User: The target is the phenylacetic acid degradation protein PaaD from Pseudomonadota.

Target sequence: MLSGDKASAALGMELQNVGAGTATLSMLVRRDMVNGHNIAHGGMVFSLADTAFACACNSHNVVNVAQSCHINFTRPALLGDVLTAKAVEVTRGRRSGVYDVRVENQDGKLVALFRGQCANLNENIVET

Starting binder: SNEEQQELIIQVFQIFVDWRNGKYESPEEVIEEWRKVLEEAEETLSDKQVRFIRNLINRFVQIIKLLSN

Predicted starting complex, target first:
Amino acid sequence: MLSGDKASAALGMELQNVGAGTATLSMLVRRDMVNGHNIAHGGMVFSLADTAFACACNSHNVVNVAQSCHINFTRPALLGDVLTAKAVEVTRGRRSGVYDVRVENQDGKLVALFRGQCANLNENIVET
Amino acid sequence: SNEEQQELIIQVFQIFVDWRNGKYESPEEVIEEWRKVLEEAEETLSDKQVRFIRNLINRFVQIIKLLSN
């Protein structure tokens, strides 16, 4: 990864499922994502959870942007792990929604818990 | 069909995920990929289903413009 374009350095997140208020993404923890102890940088785990959250909250018919979020890292993600982030809607009101994202490794062990609140925007932009 | 719509919805979301992955050099590249999905929807789906996909794409376009500025 010395001088490639962004496509060659992509995080490798893969969408597995999306539904009304839900989304599931996966990501392989590669060598270029870990520190000297073979532990993935927290920002990589956060990016996976945040992307699952963004997909889930924007699965409805209104624009949603992140308003706030919180993440707890409960277990290190290790080189070679396949992480799965599952976002689910906890509640949705007229102006906002709350979503939980659980990030688990291939053994079903919890790596992170993420909660995000999105805010509805009342704007649609058409690009034709 | 509902299955055809779901496939295109998944493509819209996958394009957003690809943007988050760093696949695209510019917002214009991402928007062009979404335009291709919308064109396919217009040829294969009902008007109501097309409106749903168009609105979904518009929301993601708004998101990437906010994050790009």

Reply: None of these binders has been made or tested, so all structures and binding effects are predictions.

User: What does Ile9Ala/Arg20Lys do to the binder in the first round?

Reply: Both sit in helix 1. Ile9 has no stable contact, while Arg20 forms a salt bridge with the target's Asp50 and both hydrogen-bonds to and packs against its Thr51. The variant is a poorer predicted binder, so the start remains the working design. Lys20 keeps the salt bridge and packing but not the hydrogen bond, and Ala9 stays out of contact. Lysine may be a poor substitute for arginine's broad guanidinium group, though the two changes cannot be separated.

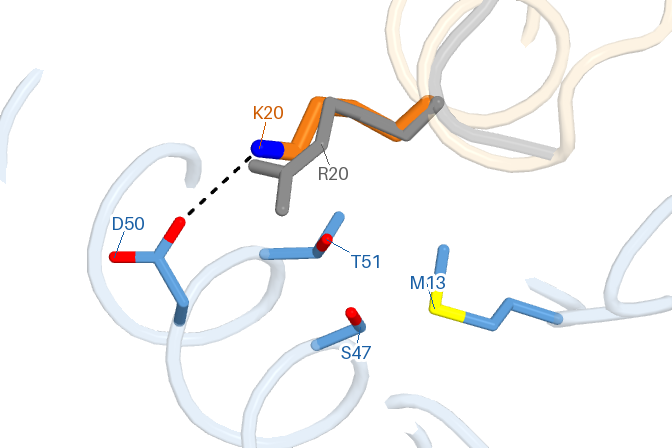
Arg20Lys near the target's Asp50 and Thr51, with the old side chain gray, the new one orange and target residues blue. These views use one predicted model apiece and draw its polar contacts as dashes; the text counts only contacts that most of the models share.

User: What about Leu66Ile, in helix 3?

Reply: Leu66 only grazes the target's Val65 and Leu121. Computed binding is about the same, and the change is not kept. Ile66 brushes Leu121 alone. Elsewhere, the binder's Phe13 and Val17 gain packing on the target's Leu15 and Thr51 respectively, while Arg20 loses its hydrogen bond to Thr51, so that bond alone seems not to be decisive.

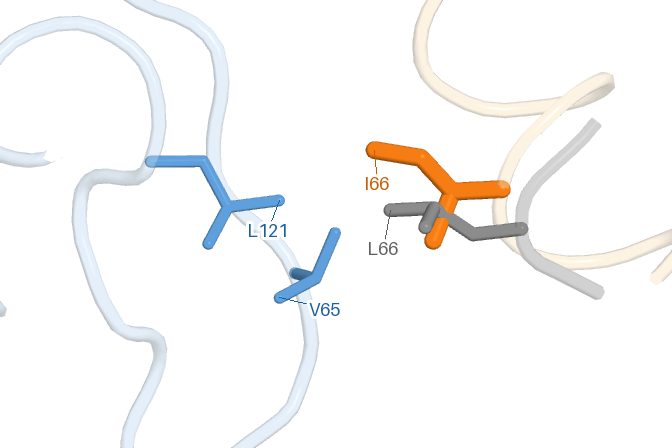
Leu66Ile beside the target's Val65 and Leu121.

User: How does Arg20Val fare?

Reply: It replaces the arginine that engages the target's Asp50 and Thr51. The modelled interaction gets weaker, and Arg20 stays. Val20 hardly reaches Thr51, the salt bridge is gone and the binder shifts position. Neighbouring residues pick up contacts, but these apparently cannot replace a long, positive side chain meeting the aspartate.

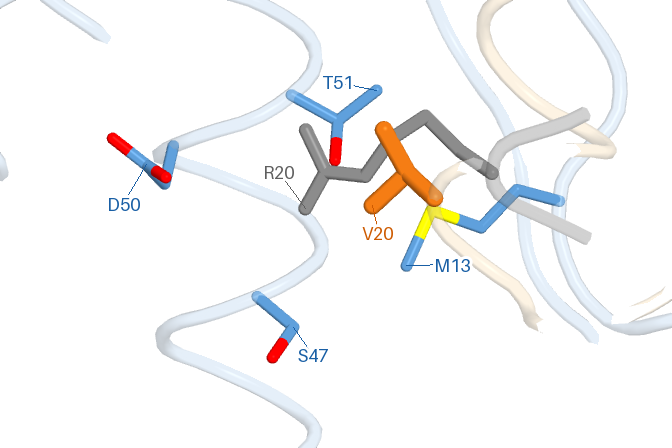
Arg20Val with the target's Met13, Ser47, Asp50 and Thr51.

User: And Gln14Leu, in helix 1?

Reply: Gln14 lightly touches Leu15, on a strand of the target. The change is a predicted loss and is dropped. Leu14 does pack on Leu15, and the binder's Asn21 gains a backbone hydrogen bond with the target's Ala10, so the contacts do not explain the result.

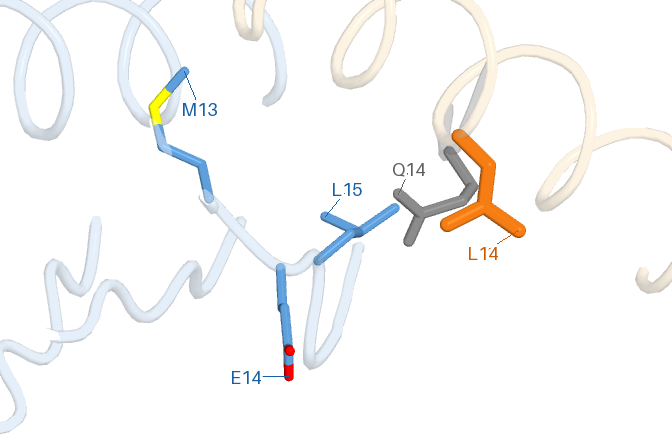
Gln14Leu beside the target's Met13, Glu14 and Leu15.

User: What if the same position takes Gln14Asp?

Reply: The starting point is again glutamine's faint contact with the target's Leu15. Computed binding goes down, so Gln14 is retained. Asp14 touches Leu15 just as lightly. Since neither leucine nor aspartate serves, the position may prefer a long, neutral side chain that can donate a hydrogen bond.

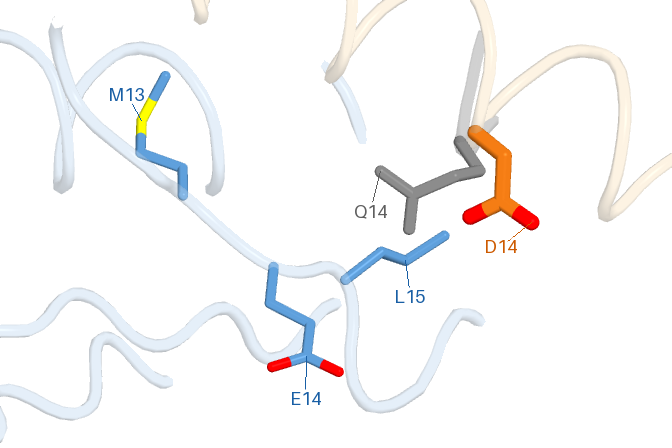
Gln14Asp beside the target's Met13, Glu14 and Leu15.

User: What happens with Phe16Ile?

Reply: Phe16, in helix 1, rests on Ala54 and Cys55 of a target helix. The change is expected to reduce affinity and is set aside. Ile16 makes no lasting contact. Those target side chains are small, and it probably takes the reach of the ring to cover them.

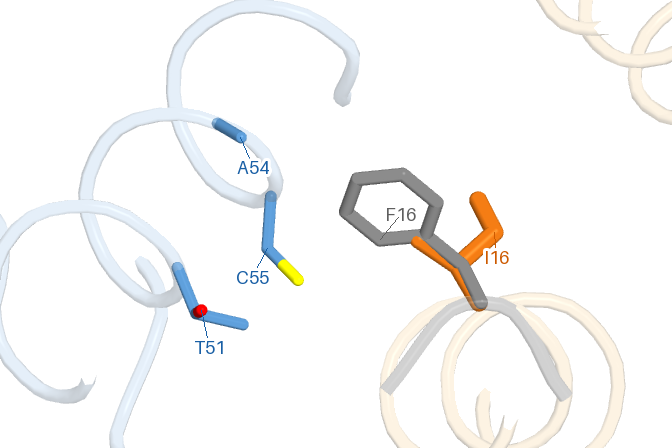
Phe16Ile facing the target's Thr51, Ala54 and Cys55.

User: How about Arg20Ile?

Reply: This again replaces the partner of the target's Asp50 and Thr51. The result is a poorer predicted binder, leaving the working design as it is. Ile20 merely skims Thr51 and Ala54, and nearby packing is reshuffled, with the binder's Phe16 leaving the target's Cys55. Like valine, isoleucine has no charge to offer Asp50, which is the likely cost.

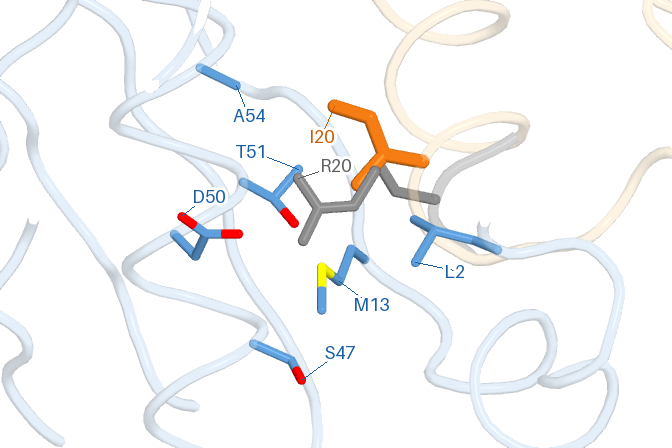
Arg20Ile with the target's Asp50, Thr51 and Ala54.

User: The next round pairs Ile9Asp/Asn21Asp. What follows?

Reply: Ile9 is not in steady contact. Asn21, at the end of helix 1, bonds backbone to backbone with the target's Leu11, and also packs on Gly12 and Met13 and hydrogen-bonds to their backbone. The pair brings a large predicted loss and is discarded. The variant has no reliable bound position, so its contacts cannot be read. A negative charge against that loop's backbone could be unfavorable, but either aspartate might be responsible.

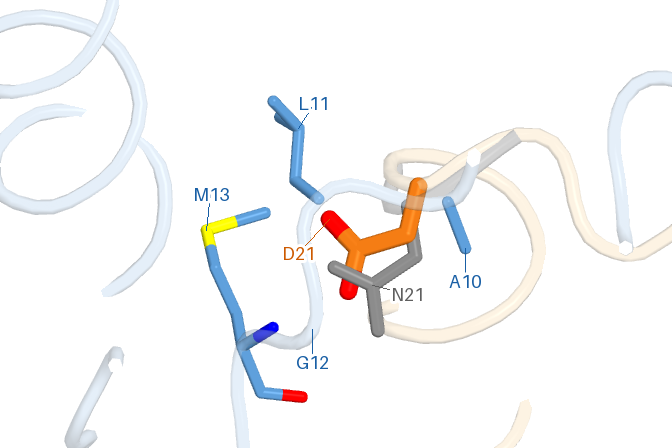
Asn21Asp, with the variant laid onto the earlier design's pose, near the target's Ala10, Leu11, Gly12 and Met13.

User: What does Glu25Thr do?

Reply: Glu25 lies in the loop after helix 1 and just brushes the target's Lys6. The modelled interaction is essentially unchanged, and Glu25 stays. Thr25 has no stable contact, which suggests that the fleeting approach to the lysine contributes little.

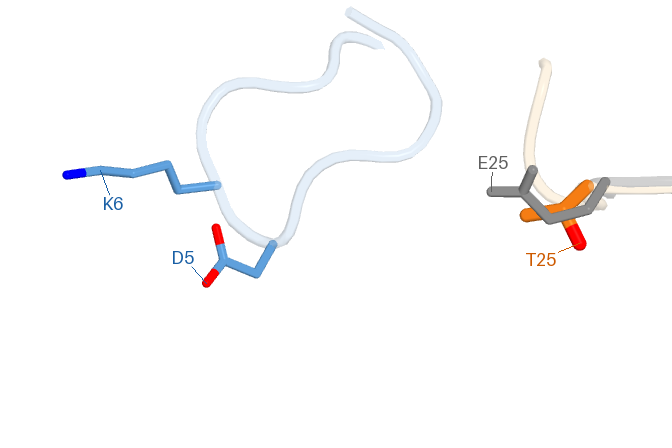
Glu25Thr near the target's Asp5 and Lys6.

User: And Asn58Arg on the binder?

Reply: This asparagine, in helix 3, has no regular partner on the target. Computed binding holds level, so the change is not adopted. Arg58 does form a salt bridge with the target's Glu123. An ion pair at the rim, if exposed to water, may barely repay the cost of holding flexible side chains still.

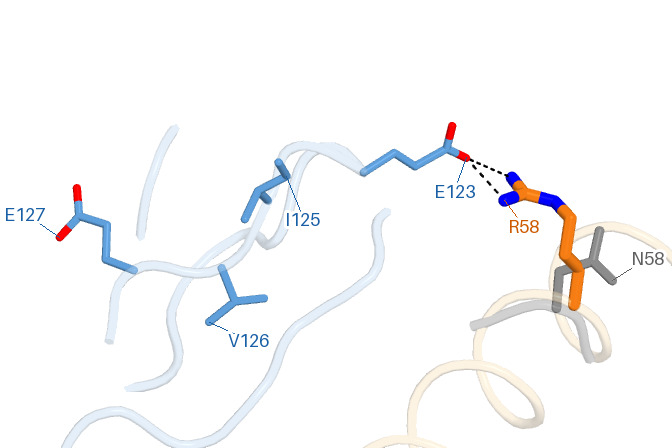
Asn58Arg near the target's Glu123, Ile125, Val126 and Glu127.

User: How does Asn21Gln/Val61Lys turn out?

Reply: Asn21 holds the target's loop from Leu11 to Met13, while Val61, in helix 3, makes no steady contact. This is a far better predicted binder, and it becomes the working design. Gln21 keeps the hydrogen bonds to the backbone of Gly12 and Met13 and packs on Met13, but loses the bond with Leu11. Lys61 stays clear of the target. The binder's Ile10 and Phe13 now pack on the target's Leu15, and its Gln14 bonds to the Met13 backbone, although its Phe16 leaves Cys55. Helix 1 may be seated better, but neither change can be credited alone.

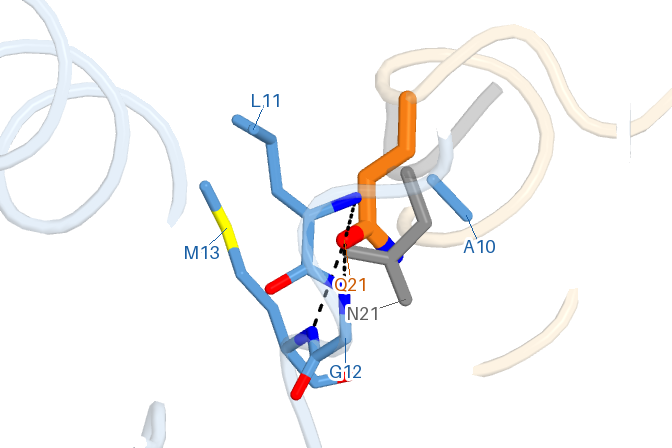
Asn21Gln against the target's Ala10, Leu11, Gly12 and Met13.

User: From there, what does Phe13Met do?

Reply: Phe13, in helix 1, packs against the target's Leu15, Val18, Cys55, Asn58 and Ser59. Computed binding goes down, and the phenylalanine stays. Met13 on the binder reaches only Val18 and Cys55. A broad, rigid ring seems to fill this space between the target's strand and helix better than a slim, flexible chain.

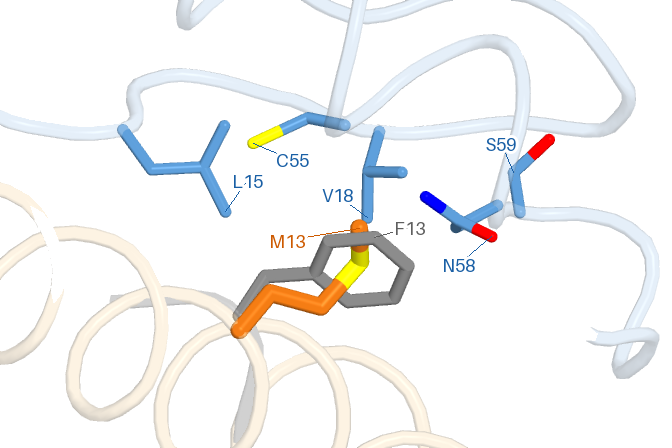
Phe13Met among the target's Leu15, Val18, Cys55, Asn58 and Ser59.

User: What about Tyr24Asn?

Reply: Tyr24 sits in the loop after helix 1, without a lasting target contact. The change is a predicted loss and is not carried forward. Asn24 makes no steady contact either, but the binder's Phe16 loses its packing on the target's Ala54, and its Arg20 loses that on Thr51. The tyrosine may support those side chains from within the binder.

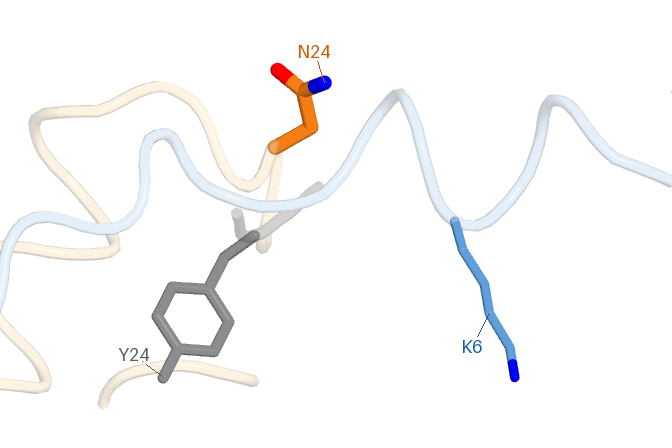
Tyr24Asn with the target's Lys6.

User: And Ile63Leu, in helix 3?

Reply: Ile63 packs on the target's Asn58 and Val63. The modelled interaction gets stronger, and Leu63 joins the working design. The leucine packs only on Val63, so added contact is not the explanation. Leucine generally suits a helix better than β-branched isoleucine, and its shape may also fit more easily here.

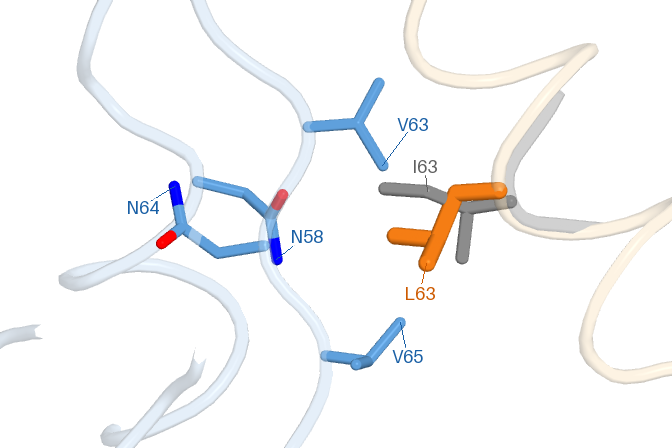
Ile63Leu near the target's Asn58, Val63, Asn64 and Val65.

User: What does Phe16Ile do in this background?

Reply: In the current working design, Phe16 lies on both Ala54 and Cys55 of the target. The change is again expected to reduce affinity, and Phe16 is kept. Ile16 once more fails to hold any contact, supporting the idea that a hydrophobic side chain also needs reach here.

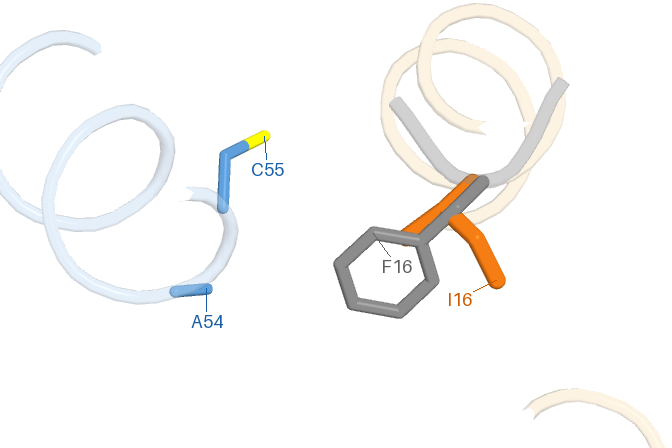
Phe16Ile opposite the target's Ala54 and Cys55.

User: How does Leu56Gln fare?

Reply: Leu56, in helix 3, has only a glancing contact with the target's Asn58. There is no clear predicted gain or loss, so Leu56 remains. Gln56 hydrogen-bonds to the backbone of that asparagine, but the new bond may simply replace one with water.

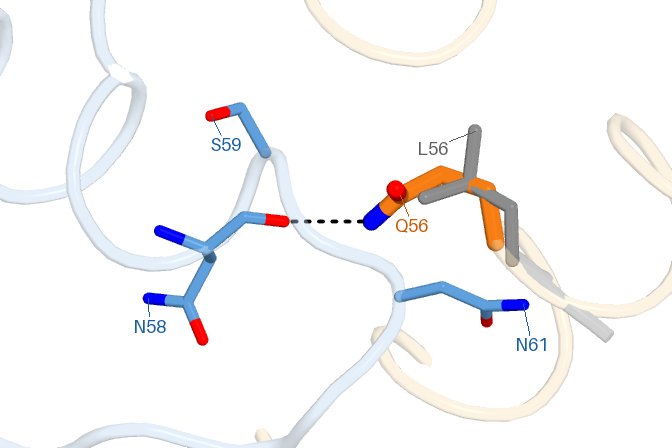
Leu56Gln near the target's Asn58, Ser59 and Asn61.

User: What about Phe52Trp?

Reply: Phe52, also in helix 3, grazes the target's Asn61. Computed binding stays much the same, and the change is left out. Trp52 finds no stable partner. The binder's Leu66 gains packing on the target's Leu121, while its Gln21 loses packing on Ala10. The larger ring seems to have little to cover at this edge.

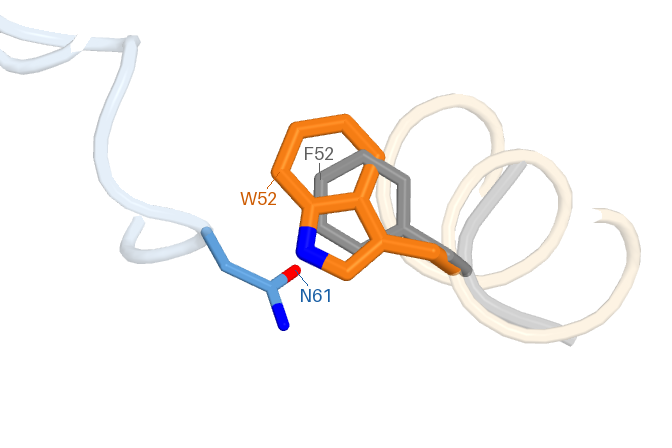
Phe52Trp near the target's Asn61.

User: And Arg59Tyr?

Reply: Arg59, in helix 3, lies along a target loop, packing on Asn61, Val62 and Val63 and hydrogen-bonding to Asn61. The modelled interaction gets much weaker, so Arg59 is retained. Tyr59 packs on the target's Asn58 and Val63 instead, without the hydrogen bond. The binder's Phe52 gains contact with Asn61, but its Phe13 loses the target's Ser59 and its Leu63 loses Val63. A stiff ring probably cannot follow the loop as arginine does, and may unsettle its neighbours.

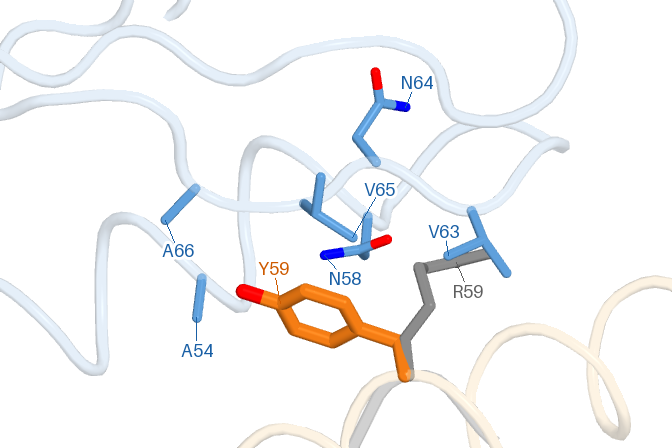
Arg59Tyr, with the old binder laid onto the new pose, near the target's Asn58, Val63, Asn64 and Val65.

User: What does Gln21Gly do?

Reply: Gln21 packs on the target's Ala10 and Met13 and hydrogen-bonds to the backbone of Gly12 and Met13. The change is expected to enhance affinity and enters the working design. Gly21 gives up those contacts but restores the backbone-to-backbone bond with Leu11. The binder's Leu66 also packs on the target's Leu121, while its Arg20 loses the hydrogen bond to Thr51. Asparagine made the Leu11 bond too, so glycine's advantage may lie in adopting a helix-ending turn easily, without crowding the target's loop.

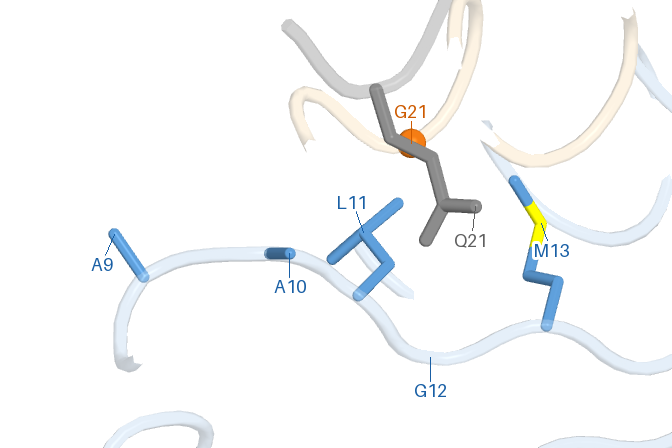
Gln21Gly along the target's loop from Ala9 to Met13.

User: Which design comes out best overall?

Reply: The one carrying Asn21Gly/Val61Lys/Ile63Leu relative to the start. It is a far better predicted binder, with a confidently modelled interface.

Final binder: SNEEQQELIIQVFQIFVDWRGGKYESPEEVIEEWRKVLEEAEETLSDKQVRFIRNLINRFKQLIKLLSN

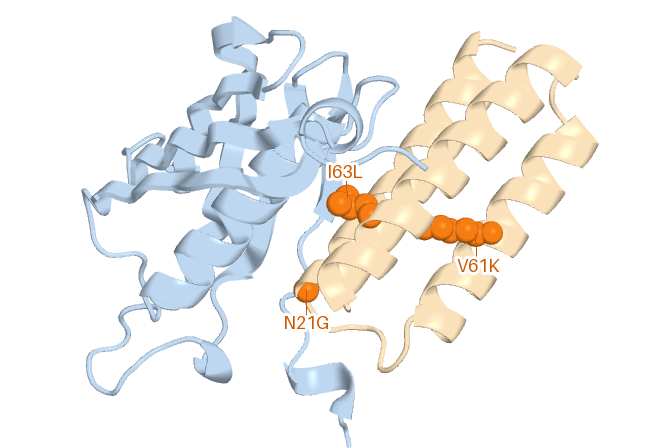
The whole final complex, with the target pale blue, the binder pale orange and the side chains that differ from the start as orange spheres.

User: So what does this target want from a binder?

Reply: The predictions favor an interface carried by helices 1 and 3. In helix 1, they favor aromatic rings at positions 13 and 16: Phe13 between the target's Leu15, Val18, Cys55, Asn58 and Ser59, and Phe16 over its Ala54 and Cys55. Position 20 does best as arginine, paired with the target's Asp50. Position 14 prefers glutamine, which in the final model bonds to the backbone of the target's Met13 and Leu15, and glycine suits position 21, next to the target's Leu11. The binder's Gln6, Ile10 and Val17 also make contact but are never varied.

In helix 3, the predictions favor Arg59 along the target's loop from Asn61 to Val63, and leucine over isoleucine at position 63. Lys61 comes with a large predicted gain, but its own share is unknown.

They argue against trading the rings at 13 and 16 for methionine and isoleucine respectively, and against short hydrophobic residues at 20, leucine or aspartate at 14, tyrosine at 59, and aspartates at 9 and 21 together. Tyr24 appears worth keeping even without a direct contact, whereas new polar contacts from binder positions 56 and 58 bring no clear computed benefit.